The target is a WYL domain-containing protein from Rossellomorea.

Target sequence: MDYLMRKAIEEGTPLKIIYIDRQSRLSERIITVETITPTHVRAYCYTKRALRMFRRENILSAGMIRDRKYGA

Starting binder: DEDEEEEEDERLYRKLMRIIRRHDKRMKPEFLREFKRKMRRIRRLFRRIRKRRLGSDDDDDDEDEAEDQLRLLRKLLRWFYEWFQRYIRQQQQ

Co-folded model of the target and the binder:
């Protein structure tokens, strides 16, 4: 996951994630990652049209939006 | 029918865990531990969301939300299953 996030930052590639919030609710989000810390990911969320902090342990899956998934 | 759906979800979960156990010595211990933790969290979410659906007899909005949550959980399990299958194929080469 860290590798995918770093590649997304370098290339500006949006990611589709499944995120779980504090109320244990799942949502599918499309984000553009700006920075990564050991505990959080700072990213622009297209769904909310806002910059948000995502807890890394609550990002359950991440993938590129394209069909090809070699580097997942 | 709901019980059958639950059985299929549990069967998919067990199938994934069985495949992981079969190949766990080819995986880094830290990665395996993190992956198992995520799988247990997903299983707990399935059970919690199903309980929530059962407790909302009169509220159609809660039932629709619970169904959307279950759909996302199944999508997540399928994603992990397919990802893990590709991972294993790469390790065999």
């Amino acid at each position: 996951m860290d590798y995918l996030m770093r590649k997304a930052i370098e290339e500006g590639t949006p990611l589709k994630i499944i995120y779980i919030d504090r109320q244990s609710r799942l949502s599918e989000r499309i984000i553009t990652v700006e920075t990564i810390t050991p505990t959080h990911v700072r990213a622009y969320c297209y769904t909310k049209r806002a910059l948000r902090m995502f807890r890394r342990e609550n990002i359950l899956s991440a993938g590129m939006i394209r069909d090809r998934k070699y580097g997942a | 029918d709901e019980d059958e759906e639950e059985e299929e979800d549990e069967r998919l979960y067990r199938k994934l865990m069985r495949i992981i156990r079969r190949h766990d010595k080819r995986m880094k211990p830290e990665f395996l531990r993190e992956f198992k933790r995520k799988m247990r969290r997903i299983r707990r979410l399935f059970r919690r969301i199903r309980k929530r659906r059962l407790g909302s007899d009169d509220d159609d909005d809660d039932e629709d939300e619970a169904e959307d949550q279950l759909r996302l959980l199944r999508k997540l399990l399928r994603w992990f299953y397919e990802w893990f299958q590709r991972y294993i194929r790469q390790q065999q080469q």

All structures and outcomes here are a model's predictions, not laboratory measurements.

## Mutant 1: positions 45 and 73

When L45→A and L73→H went into the binder, predicted affinity fell below that of the starting design, the first reference. These leucines had rested against target I20 and L26, respectively. The mutant could not be placed reliably, but a shorter side chain and a more polar one plausibly covered that hydrophobic surface less well.

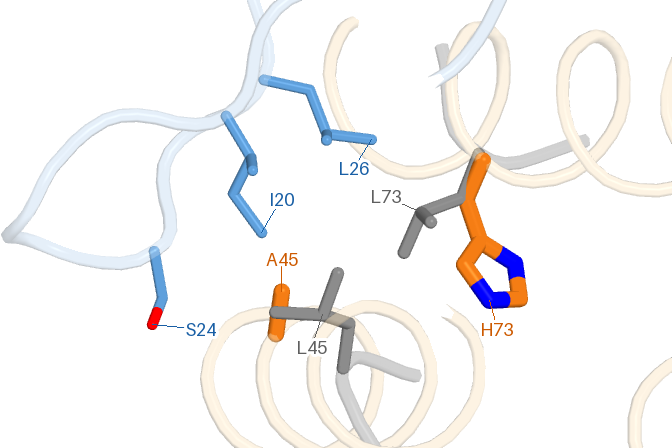
L45→A and L73→H near target I20, S24 and L26, with old side chains gray, new ones orange and target residues blue. Throughout, dashed lines are the polar contacts of just the one model drawn; the text follows the consensus of the predictions, so the two can differ.

## Mutant 2: along helix 3

The complex bearing Q69→V, L72→Y, L76→G and Q90→L was predicted to be looser than the reference. Binder Q69 had hydrogen-bonded to the target's L26 backbone, L72 had lain along target L26 to E28, and L76 had met target I18, L60 and S61. No dependable pose emerged, though valine's side chain cannot make that bond, and glycine sacrifices both packing and helix stability.

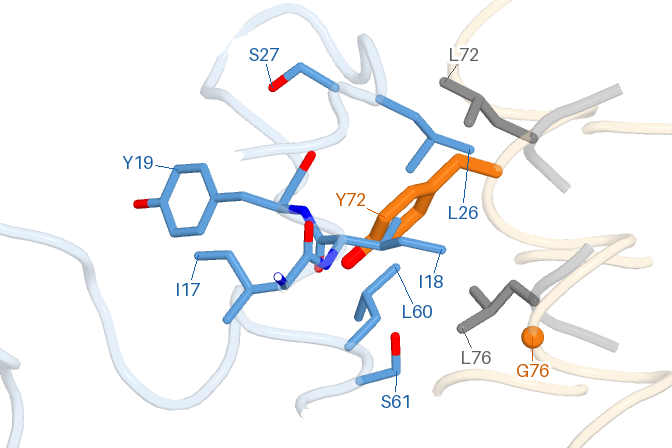
L72→Y and L76→G, laid onto the reference pose, with target I17, I18, Y19, L26, S27, L60 and S61.

## Mutant 3: positions 45 and 76

What L45→V with L76→M did to predicted binding was reduce it. Both replacements were hydrophobic, suggesting that shape also mattered against target I20 or the I18, L60 and S61 patch. The new contacts were too uncertain to say where.

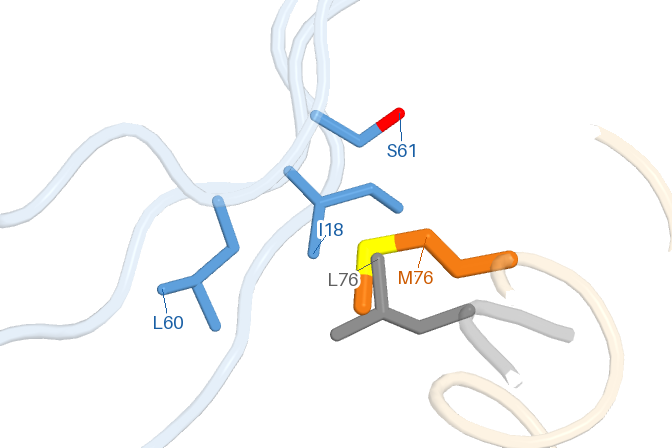
L76→M beside target I18, L60 and S61.

## Mutant 4: helices 2 and 3

Per the model, R41→H, L45→W, R52→H and L72→I together probably left affinity about the same. Binder R41 had hydrogen-bonded to target N58 and the E57 backbone, and both leucines had packed against the target. With no trustworthy pose, the tolerance went unexplained, and the edits were not kept.

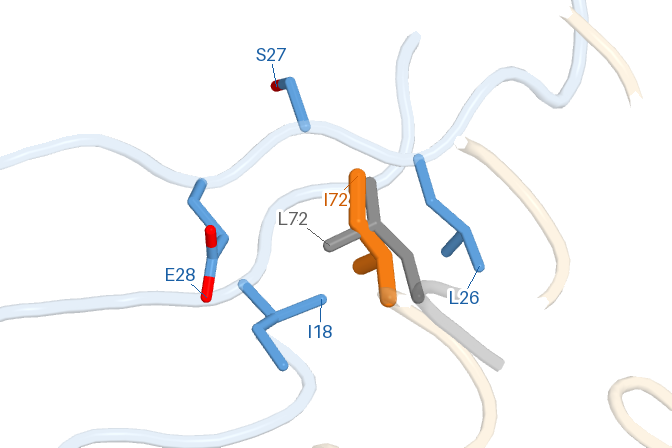
L72→I beside target I18, L26, S27 and E28.

## Mutant 5: aspartate and phenylalanine

With L45→D and L76→F in the binder, computed affinity fell. The binding geometry was unresolved, but a carboxylate would poorly replace leucine against target I20, and a rigid ring might fit badly by target I18 and L60.

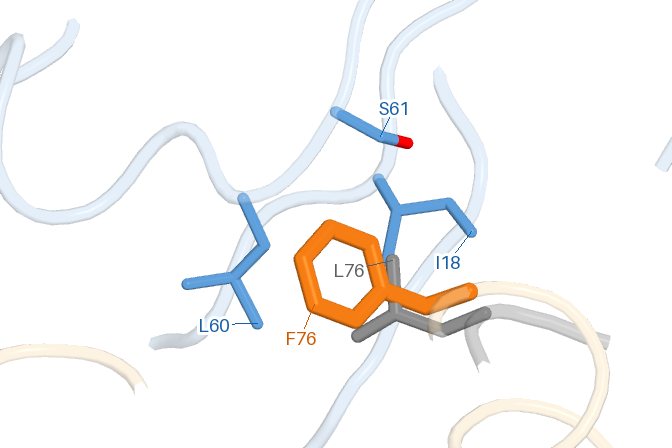
L76→F beside target I18, L60 and S61.

## Mutant 6: position 47

The modelled complex bearing R47→N was likely no different in strength from the reference. Neither side chain steadily engaged the target. Binder W79 picked up packing with target M1 and a hydrogen bond to the target's A62 backbone, without evident benefit, and the edit was dropped.

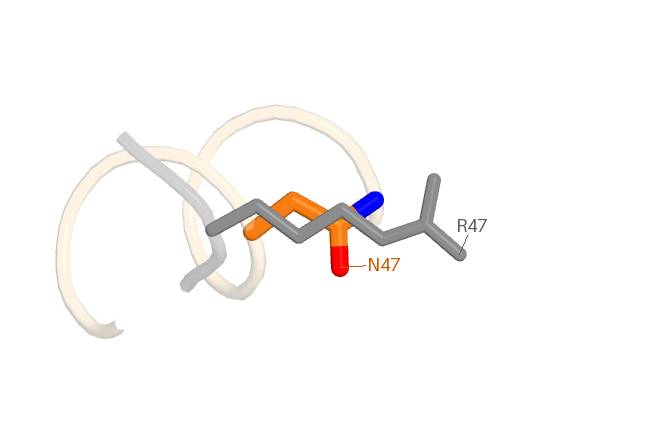
R47→N, with no target residue close enough to draw.

## Mutant 7: positions 20 and 45

The effect of binder edits I20→F and L45→I was to improve predicted binding, and this mutant became the reference. Binder F20, on helix 1, made no lasting target contact. I45 still met the target's I20, and binder R48 added packing against target S24. Isoleucine may have fitted better while preserving leucine's hydrophobic bulk, but neither edit was tested alone.

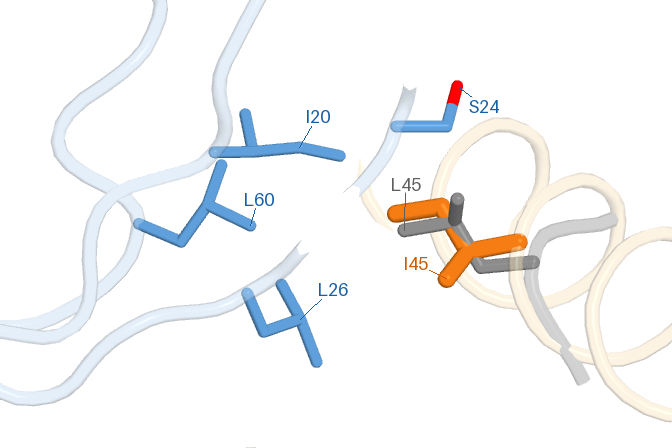
L45→I beside target I20, S24, L26 and L60.

## Mutant 8: an arginine and three leucines

Per the model, R52→A, L72→M, L73→N and L76→M probably lowered affinity sharply. Removing binder R52 should have eased repulsion from target R25, but the leucines facing target I18, L26 to E28, L60 and S61 changed too. Disrupted packing was a reasonable guess, although the model settled on no pose.

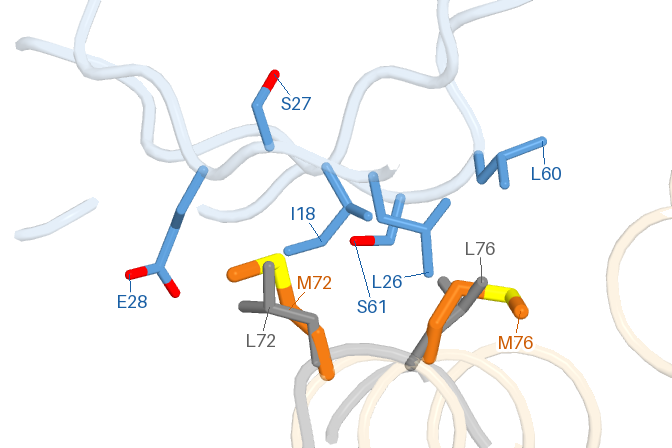
L72→M and L76→M with target I18, L26, S27, E28, L60 and S61.

## Mutant 9: position 48

When R48→I went into the binder, predicted affinity rose, and the edit joined the reference. Isoleucine gave up arginine's hydrogen bond to target S24 but kept the packing, while binder R52 gained a hydrogen bond to the target's Q23 backbone. The old bond was perhaps worth little, and shedding positive charge in the neighborhood of target R25 may have helped.

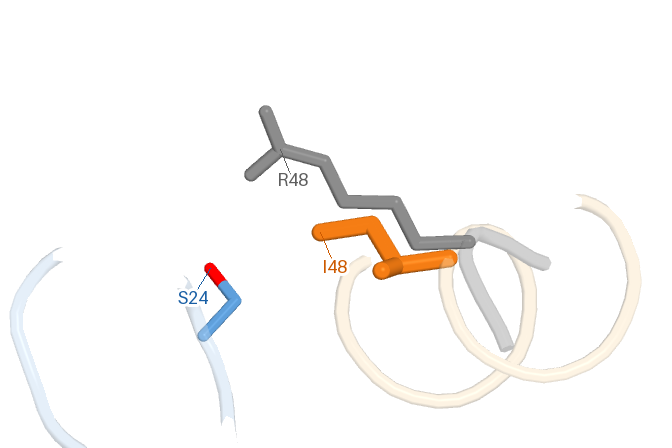
R48→I beside target S24.

## Mutant 10: an alanine and three aromatics

The complex bearing A66→V, W79→Y, F80→H and Y81→E was computed to be looser than the reference. Binder W79 had touched target S61 and bonded to the A62 backbone; tyrosine instead met target I18 and R68, hydrogen-bonding to the latter. Binder H80 only grazed target L60 and S61. Despite gains elsewhere, binder I45 lost target L26, and removing two aromatics may have weakened the binder's own packing.

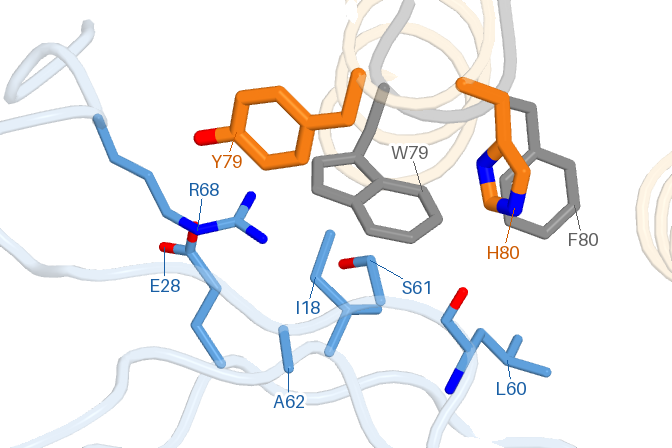
W79→Y and F80→H with target I18, E28, L60, S61, A62 and R68.

## Mutant 11: position 68

What D68→E did to predicted binding was essentially nothing. The charge was conserved and neither side chain held a target contact, so this was unsurprising. The reference stood.

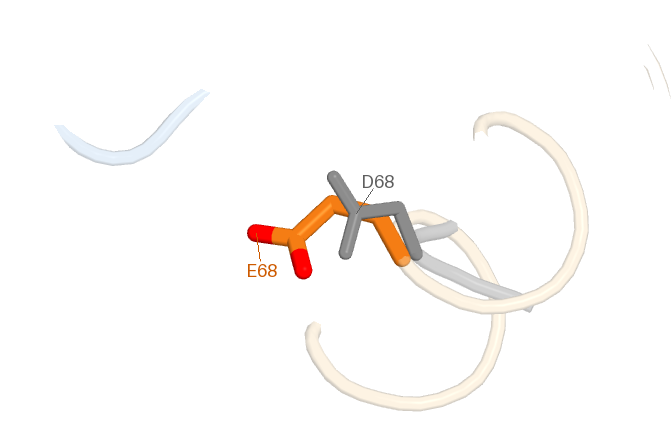
D68→E, with no target residue within drawing range.

## Mutant 12: positions 38 and 80

Per the model, K38→F with F80→L probably lowered affinity greatly. Binder F38 packed against target L60, which lysine had merely brushed, and position 80 stayed out of steady contact. The contacts did not explain the loss.

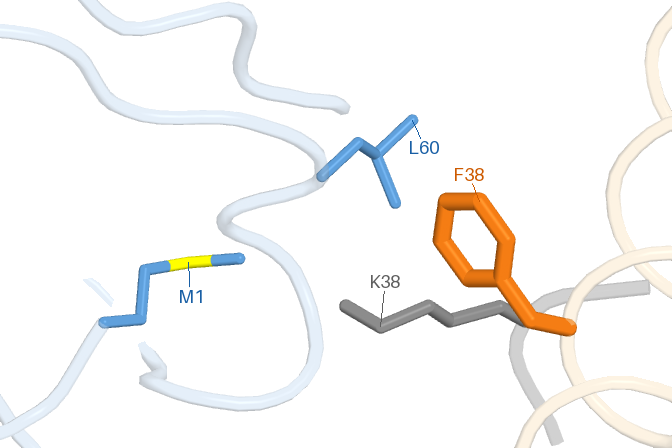
K38→F beside target M1 and L60.

## Mutant 13: across the interface

When R41→S, Q69→L, L76→K and W79→T went in, predicted affinity fell steeply. Binder R41, Q69 and W79 had all hydrogen-bonded to target backbone, and L76 had leaned on target L60. The mutant's placement was uncertain, but losing those bonds and bringing a charge to a hydrophobic patch could both have been costly.

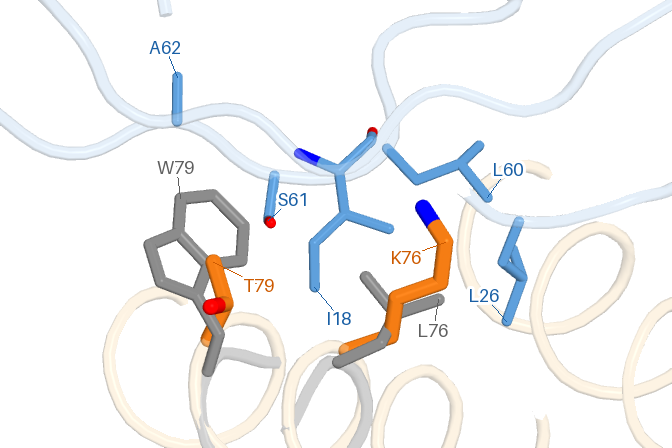
W79→T and L76→K, laid onto the reference pose, with target I18, L26, L60, S61 and A62.

## Mutant 14: two tyrosines

The complex bearing F46→Y and W79→Y was predicted to be tighter, and became the reference. Binder Y46 had no persistent target contact, while Y79 traded target S61 and the A62 backbone bond for I18. Binder K75 also reached target I18, and L73 settled against target L26. Better hydrophobic coverage may have helped, though W79→Y had also appeared in the poorer mutant 10.

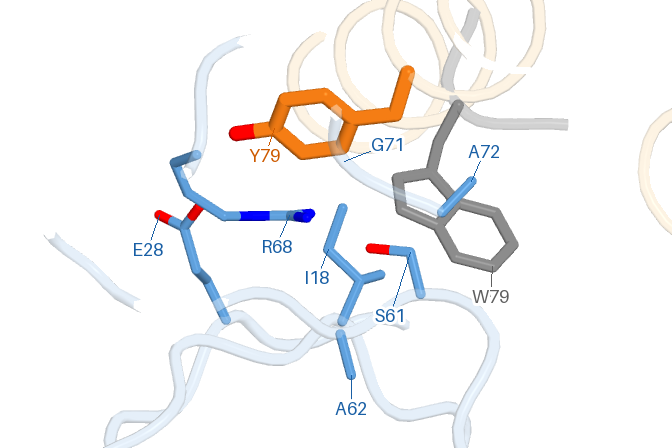
W79→Y with target I18, E28, S61, A62, R68, G71 and A72.

## Mutant 15: position 83

What W83→N did to modelled binding was reduce it. Neither residue steadily touched the target, and the contacts gained elsewhere offered no explanation. Asparagine, a poor helix former, may have destabilized helix 3.

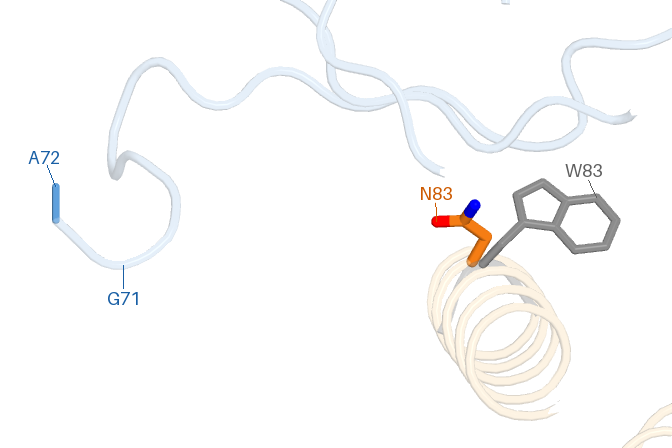
W83→N near target G71 and A72.

## Mutant 16: scattered positions

Per the model, binder edits I19→L, K28→L, D62→A and E67→R probably boosted affinity, and all were kept. None had a stable target contact before or after. Binder L72 regained target E28, while K75, L76 and Y79 all lost target I18. Any benefit was presumably indirect, through fold or charge.

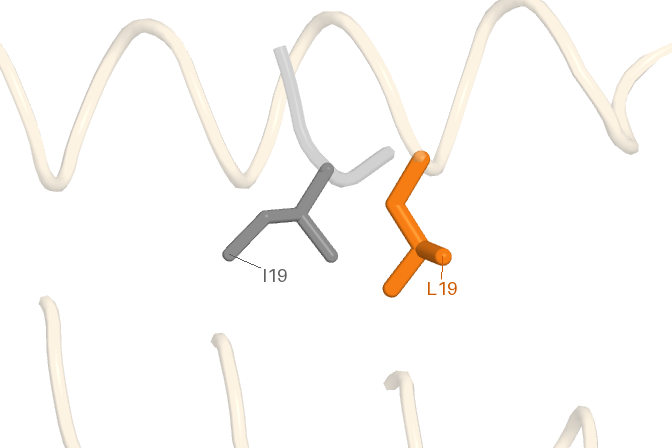
I19→L, with no target residue near enough to show.

## What the predictions favor

Mutant 16 was the best design overall, predicted to bind far better than the start. It carried I19→L, I20→F, K28→L, L45→I, F46→Y, R48→I, D62→A, E67→R and W79→Y.

Final binder: DEDEEEEEDERLYRKLMRLFRRHDKRMLPEFLREFKRKMRRIRRIYRIIRKRRLGSDDDDDAEDEARDQLRLLRKLLRYFYEWFQRYIRQQQQ

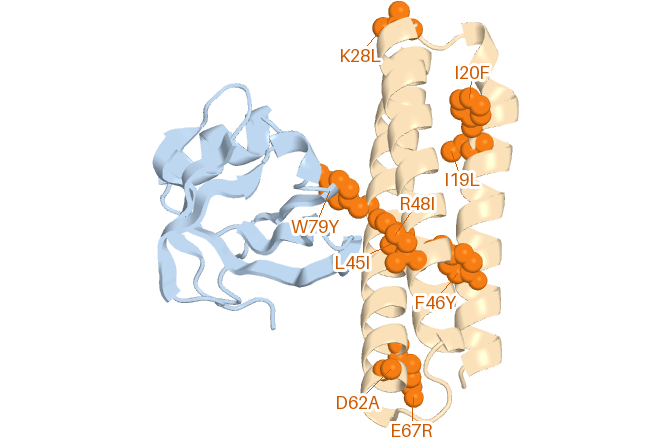
The final complex, with the target pale blue, the binder pale orange and side chains that differ from the start as orange spheres.

The predictions favor an aliphatic center on helices 2 and 3: binder I45 against target I20 and L26, L72 along target L26 to E28, L73 on target L26, and L76 on target L60. Around it they favor polar partners: binder R41 bonding to target N58 and the E57 backbone, Q69 and R52 bonding to the target's L26 and Q23 backbones, and E65 and K75 forming salt bridges with target R25 and E28, respectively. Isoleucine was preferred to arginine at binder position 48, although its contact with target S24 did not persist, and position 79 stayed aromatic, ending against target S61.

The predictions argue against small or charged residues at binder position 45, and against replacing binder Q69, L73, L76 or F80, although all of that evidence came from combined edits. Asparagine in place of binder W83 hurt on its own, so residues without steady target contacts deserve care too.